Designing a minibinder against SsrA-binding protein

The starting design is a 65-residue minibinder that lays two helices across the surface of its target, SsrA-binding protein. All structures here are predicted, and every verdict on binding is calculated from those models rather than measured.

Target sequence: MRRVYTNRRAHHEYELLERFEAGISLTGSEVKSVRAGGVDFRDAFARINGSDVDLEGLYIPVYKEATYNNHEPRRKRRLLLHREEIEKLRRGLEQKGLTLVPTRLYQKGRYFKVELALARGKKLHDKRRADAERTVARELREL

Starting design: SEEEKERIYDELLEQLLKAYSAIREEMYRALKEAGASKEEIKEFDKEFYEFFMEMQEMLLDLFFN

A model of the two together, with the target as the first chain:
């Protein structure tokens, strides 16, 4: 059974802009763990590192049945993107307030893929929207 | 043994990742110095990415199925 992990928090906390599909290379114990479930996006983000992109903070639980080889659950993981995409991300991340967050983890064929999104925080925008919605609700005498 | 297969897979994967980044950047530099067009460089980037992804798939097939 193939799993798709979705970062639901990202959709709530960020305005998701452009999306990119990246390959992710997983160790043997990580492959087994991802197939079993439990991946956590809570603190995960991606960063440009020289000519490459790294995914930091993604939690892949240790594989319980592993006898010898297991992984560090939050180890930094190299993401695989076209060079053109990496340069586009570099330019995008130069803008203030943008970050690069993982939105999905899944298998495509035998590859593991991570969907990334350029993201802008929603805090000020959500506050303004919430205030506007409260004002409209007061006008309608319905909350 | 399964432990030995996993160890070999992890080692080969590490070597593949290192080689991918190094070769990609070296070829980009060499193509630019040789006067390759933007279109030629983009096509190389696409083809090399696909080749590398196929090699990773091959490793997964050999060691996990």
């Amino acid at each position: 059974m193939r799993r798709v992990y979705t970062n639901r928090r990202a959709h709530h906390e960020y305005e998701l802009l452009e999306r990119f599909e990246a390959g992710i290379s997983l160790t043997g114990s990580e492959v087994k763990s991802v197939r079993a479930g439990g991946v956590d996006f809570r603190d995960a983000f991606a960063r440009i590192n020289g000519s490459d992109v790294d995914l930091e903070g993604l939690y892949i639980p240790v594989y319980k049945e592993a006898t010898y080889n297991n992984h560090e659950p939050r180890r930094k993981r190299r993401l695989l993107l076209h060079r053109e995409e990496i340069e586009k991300l570099r330019r995008g991340l130069e803008q203030k307030g943008l970050t690069l967050v993982p939105t999905r983890l899944y298998q495509k064929g035998r590859y593991f893929k991570v969907e990334l999104a350029l993201a802008r925080g929603k805090k000020l925008h959500d506050k303004r929207r919430a205030d506007a919605e409260r004002t409209v609700a007061r006008e309608l005498r319905e909350l | 043994s399964e432990e030995e297969k996993e160890r070999i897979y992890d080692e080969l994967l590490e070597q593949l990742l290192k080689a991918y980044s190094a070769i990609r950047e070296e070829m980009y530099r060499a193509l630019k110095e040789a006067g390759a067009s933007k279109e030629e460089i983009k096509e190389f980037d696409k083809e090399f990415y696909e080749f590398f992804m196929e090699m990773q798939e091959m490793l997964l097939d050999l060691f996990f199925n």

At the center, binder residues L17, Y20, Y49, F52 and M53 gather around target L80. To one side, binder E25, Y28 and D45 meet target R83. To the other, the end of the second helix reaches target R110, while the start of the first rests against target T27, G28 and Y68. Each trial modifies the parent, meaning the best design so far.

1. What happens with L17R, Y28R and D61R? Binder L17 touches target S25, R78 and L80, Y28 leans on target R83, and D61 forms a salt bridge with target R110. Predicted binding is reduced, and the parent stays. The new arginines sit beside target R78, R83 and R110, respectively, so charge repulsion is the likely cause.

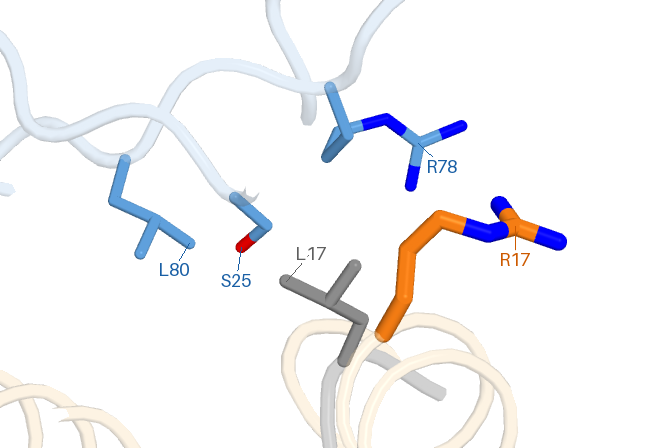
Binder L17R with target S25, R78 and L80, showing the old side chain in gray, the new one in orange and target residues in blue. In every panel, a dashed line is a polar contact in that particular model; the text counts only contacts that most of the models share.

2. How do Y28F and K46Q fare? Binder Y28 rests against target R83, while K46 only grazes target H82. Predicted binding is unchanged, and neither substitution is kept. Both new residues make much the same contacts as the old, suggesting that the tyrosine hydroxyl is dispensable.

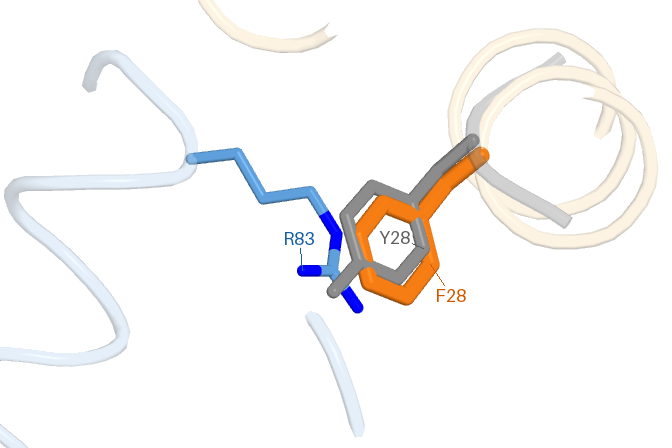
Binder Y28F beside target R83.

3. What about R24H, D61N and F64L? Binder R24 hydrogen-bonds to the target S51 backbone and pairs with target D52, D61 pairs with target R110, and F64 lies against target G28 and K32. The set is predicted to be neutral, so the parent stands. Binder H24 makes little contact, N61 still touches target R110, and L64 meets target G28 and V31. A new salt bridge from binder E57 to target R110 may offset those lost.

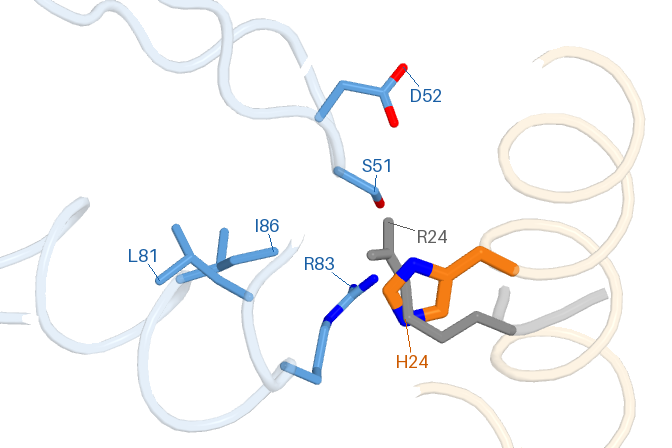
Binder R24H with target S51, D52, L81 and R83.

4. What do R7A and D45R do? Binder R7 touches target Y68, while D45 sits against target H82 and hydrogen-bonds to the backbone of target R83 and E84. The pair is disfavored by the calculation and dropped. No reliable pose emerges, but arginine cannot accept backbone hydrogen bonds as aspartate does, which may explain the loss.

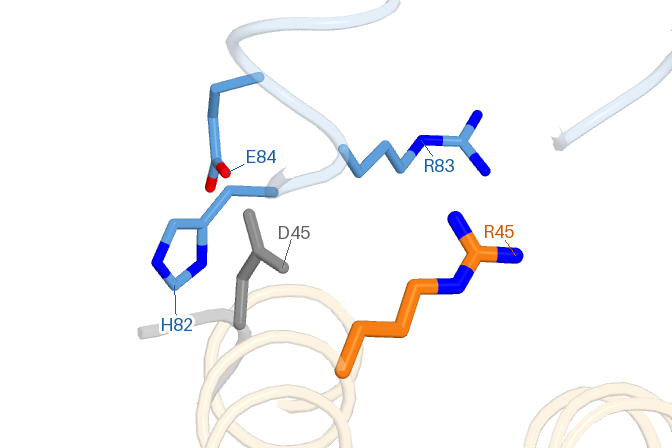
Binder D45R with target H82, R83 and E84.

5. How does the design respond to R24F, Y49R and F64Y? Binder R24 and F64 contact target D52 and K32, respectively, while Y49 lies along target L80, L81 and H82 and hydrogen-bonds to target K113. Predicted binding is sharply reduced, and the parent stays. The binder cannot be placed with confidence. Trading a central ring for a positive charge near target K113 is a plausible cause, though the other substitutions may contribute.

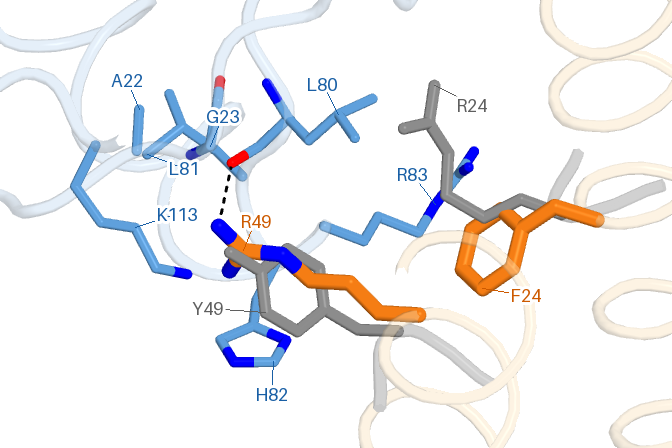
Binder Y49R and R24F with target L80, L81, H82, R83 and K113.

6. What comes of two lysines, R24K and F52K? Binder R24 pairs with target D52, and F52 rests on target L80. This variant is predicted to bind worse and is set aside. Both lysines merely brush the target, and binder L17 and Y20 also lose their packing against target L80, suggesting that a charge at position 52 unsettles the hydrophobic cluster.

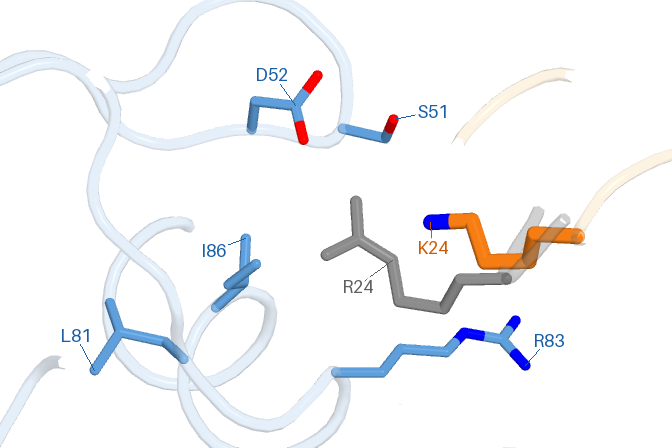
Binder R24K with target S51, D52, L81 and R83.

7. Do E6S and N65E make a difference? Binder E6 touches target G28 and forms a salt bridge with target K32, while N65 skims target R110. Predicted binding is unchanged, as is the parent. Binder S6 makes only glancing contacts and E65 no stable ones. The lost bridge may matter little, or a new one between binder E57 and target R110 may compensate.

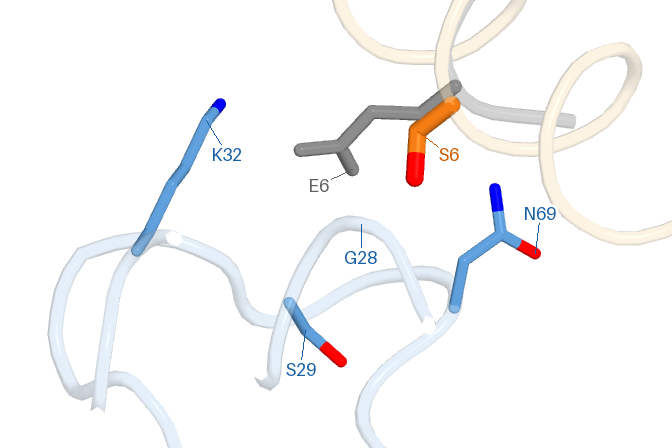
Binder E6S with target G28, S29, K32 and N69.

8. What if L17R is combined with E25Y? Binder L17 touches target S25, R78 and L80, and E25 forms a salt bridge with target R83. The combination is strongly disfavored by the calculation and discarded. With no dependable pose, the explanation is tentative: it puts a positive charge near one target arginine and removes the acidic partner of another.

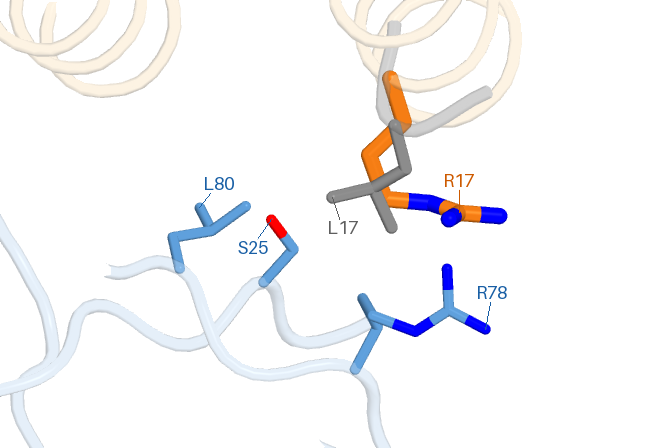
Binder L17R with target S25, R78 and L80.

9. Where do L17V and R24Q lead? Binder L17 borders the cluster around target L80, and R24 reaches target S51 and D52. Predicted binding is improved, making this the new parent. Binder V17 keeps contact with target R78, while Q24 hydrogen-bonds to the target L81 backbone and lies against target R83. Binder Y49 also gains a hydrogen bond to the target G23 backbone. A neutral amide may suit this arginine-rich neighborhood, but neither substitution is tested alone.

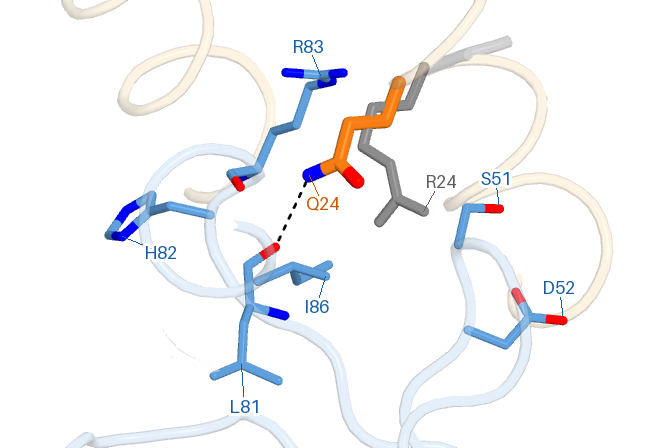
Binder R24Q with target S51, D52, L81 and R83.

10. What is the effect of S21V, Y28Q and M53L? Binder S21 hydrogen-bonds to target D52, Y28 touches target R83, and M53 fits among target G23, L80 and Y111. The set is predicted to be strongly deleterious and is not kept. No trustworthy pose is available, but valine lacks serine's hydroxyl, glutamine lacks a ring, and branched leucine may fit less well than flexible methionine.

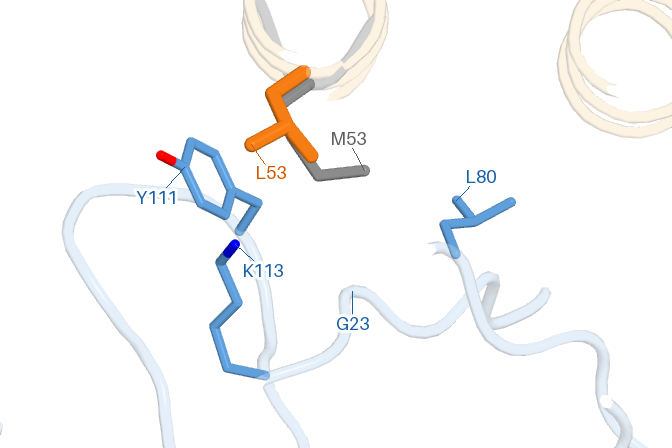
Binder M53L with target G23, L80, Y111 and K113.

11. How do R7A and F64I compare with the parent? Binder R7 touches target Y68, and F64 touches target G28. The pair is favored by the calculation and carried forward. Binder A7 has no lasting contact, I64 stays on target G28, L60 gains target V31, and N65 hydrogen-bonds to target R35. The smaller residue at 64 may let the helix end settle. This result also points toward D45R as the trouble in trial 4.

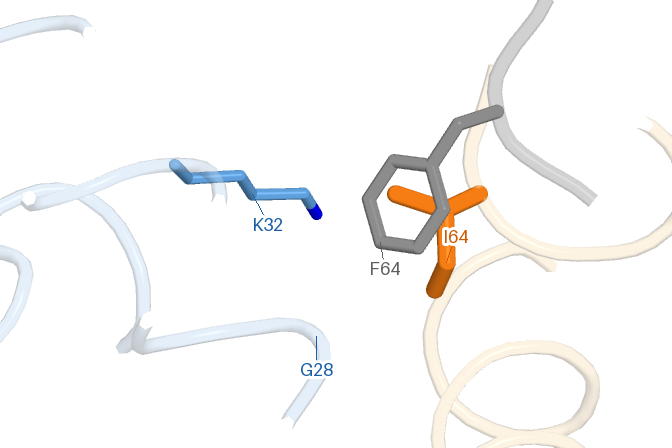
Binder F64I with target G28 and K32.

12. What follows from E3W and Y20P? Binder E3 touches target Y68, while Y20 rests on target L80 and hydrogen-bonds to the target L81 backbone. Predicted binding is greatly reduced, so the parent remains. Both new residues retain their packing partners, but the tyrosine's hydrogen bond is gone, and proline probably distorts the first helix.

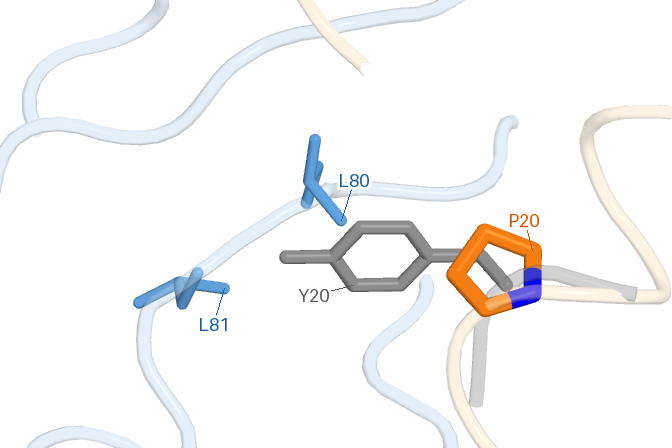
Binder Y20P with target L80 and L81.

13. What happens with E57D, D61E and N65D? Binder E57 and D61 both form salt bridges with target R110, and N65 hydrogen-bonds to target R35. The variant is predicted to bind better and becomes the parent. Both bridges persist, binder D57 adds a hydrogen bond to the target R110 backbone, and D65 pairs with target R35 and R110. Binder L60 also gains contact with target R110 and Y111. Together, the acids appear to match this basic patch more closely.

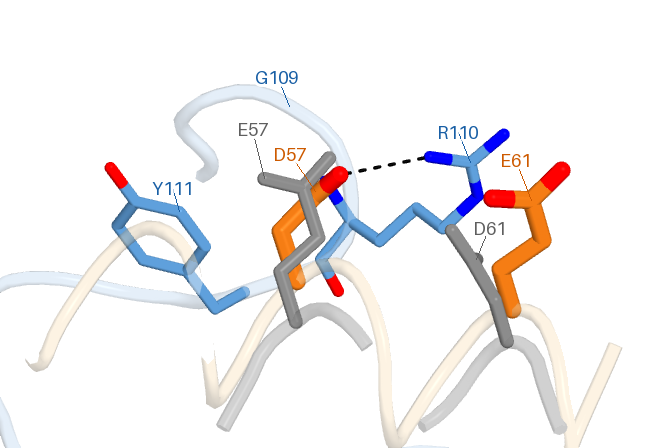
Binder E57D and D61E with target G109, R110 and Y111.

14. How do D10N, E25K and D57E play out? Binder D10 hydrogen-bonds to the target G28 backbone, E25 pairs with target R83, and D57 engages both the side chain and backbone of target R110. The calculation disfavors the set, and it is dropped. Binder N10 preserves its contacts, but K25 hardly reaches the target, and E57 loses both its salt bridge and its backbone bond. The losses at 25 and 57 are the likelier causes.

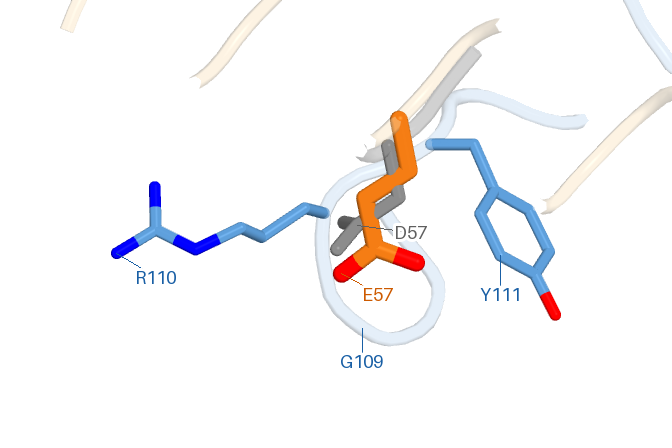
Binder D57E with target G109, R110 and Y111.

15. What do two isoleucines, E6I and L60I, bring? Binder E6 makes polar contacts with target S29, K32 and Y68, while L60 touches target V31, R110 and Y111. Predicted binding is unchanged, and the parent is retained. Binder I6 keeps only packing against target G28 and Y68, and I60 loses target V31. New contacts, including binder I64 with target K32, may balance these losses.

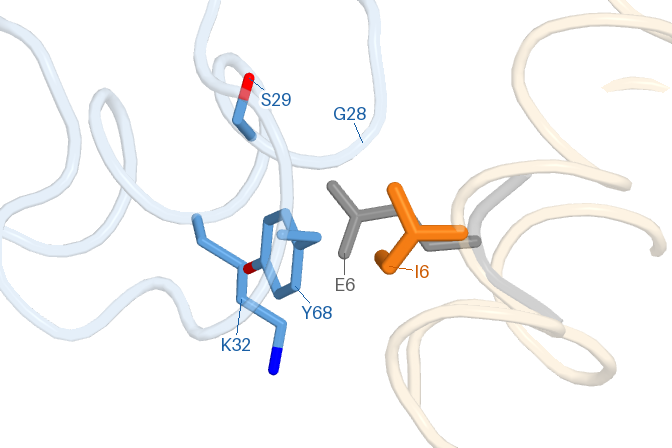
Binder E6I with target G28, S29, K32 and Y68.

16. What if L60I comes with K46R instead? Binder L60 touches target V31, R110 and Y111, and K46 now rests on target H82. The pair is predicted to be neutral and is not adopted. Binder R46 only grazes target H82, and I60 again loses target V31, suggesting that neither contact is essential.

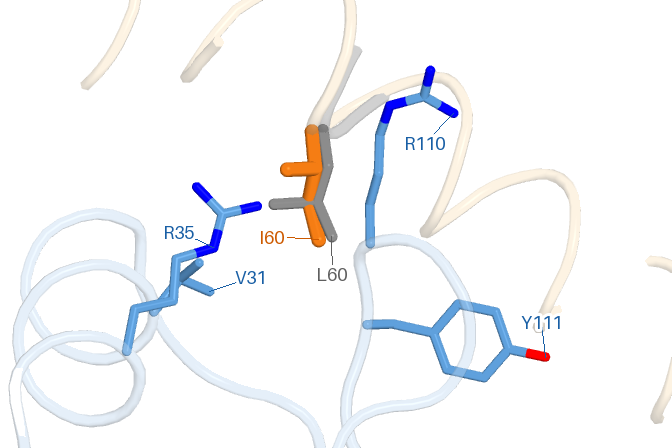
Binder L60I with target V31, R35, R110 and Y111.

The best design overall comes from trial 13 and is predicted to bind far better than the start, with a confidently modelled interface. It carries R7A, L17V, R24Q, E57D, D61E, F64I and N65D.

Final design: SEEEKEAIYDELLEQLVKAYSAIQEEMYRALKEAGASKEEIKEFDKEFYEFFMEMQDMLLELFID

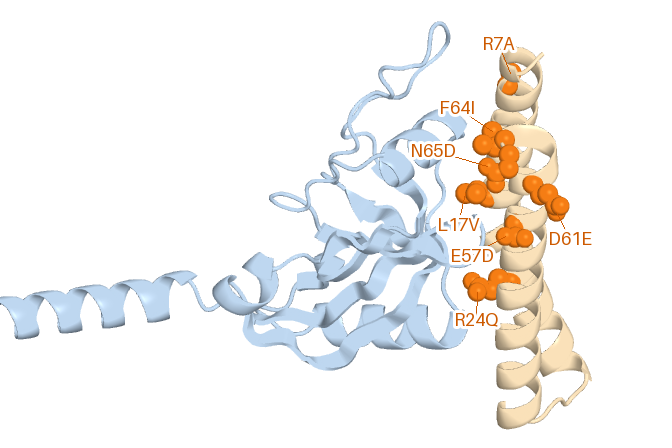
The final complex, with the target in pale blue, the binder in pale orange and side chains that differ from the start as orange spheres.

The predictions favor a hydrophobic center flanked by polar and acidic residues, although every trial combines substitutions, so individual preferences are inferred. Around target L80, they favor binder Y20, Y49, F52 and M53, with the tyrosines also hydrogen-bonding to the target backbone and a small nonpolar V17 nearby. Toward target R83, the favored arrangement has binder S21 and Q24 as neutral hydrogen-bonding partners, E25 and D45 as acids, and an aromatic ring at 28. Near target R110 and R35, it has the binder acids D57, E61 and D65, alongside aliphatic residues at 60 and 64.

Binder positions 6, 7 and 46 appear more tolerant. The calculations argue against new positive charges facing target R78, R83 or R110, charged replacements for the central aromatics, and proline within the first helix.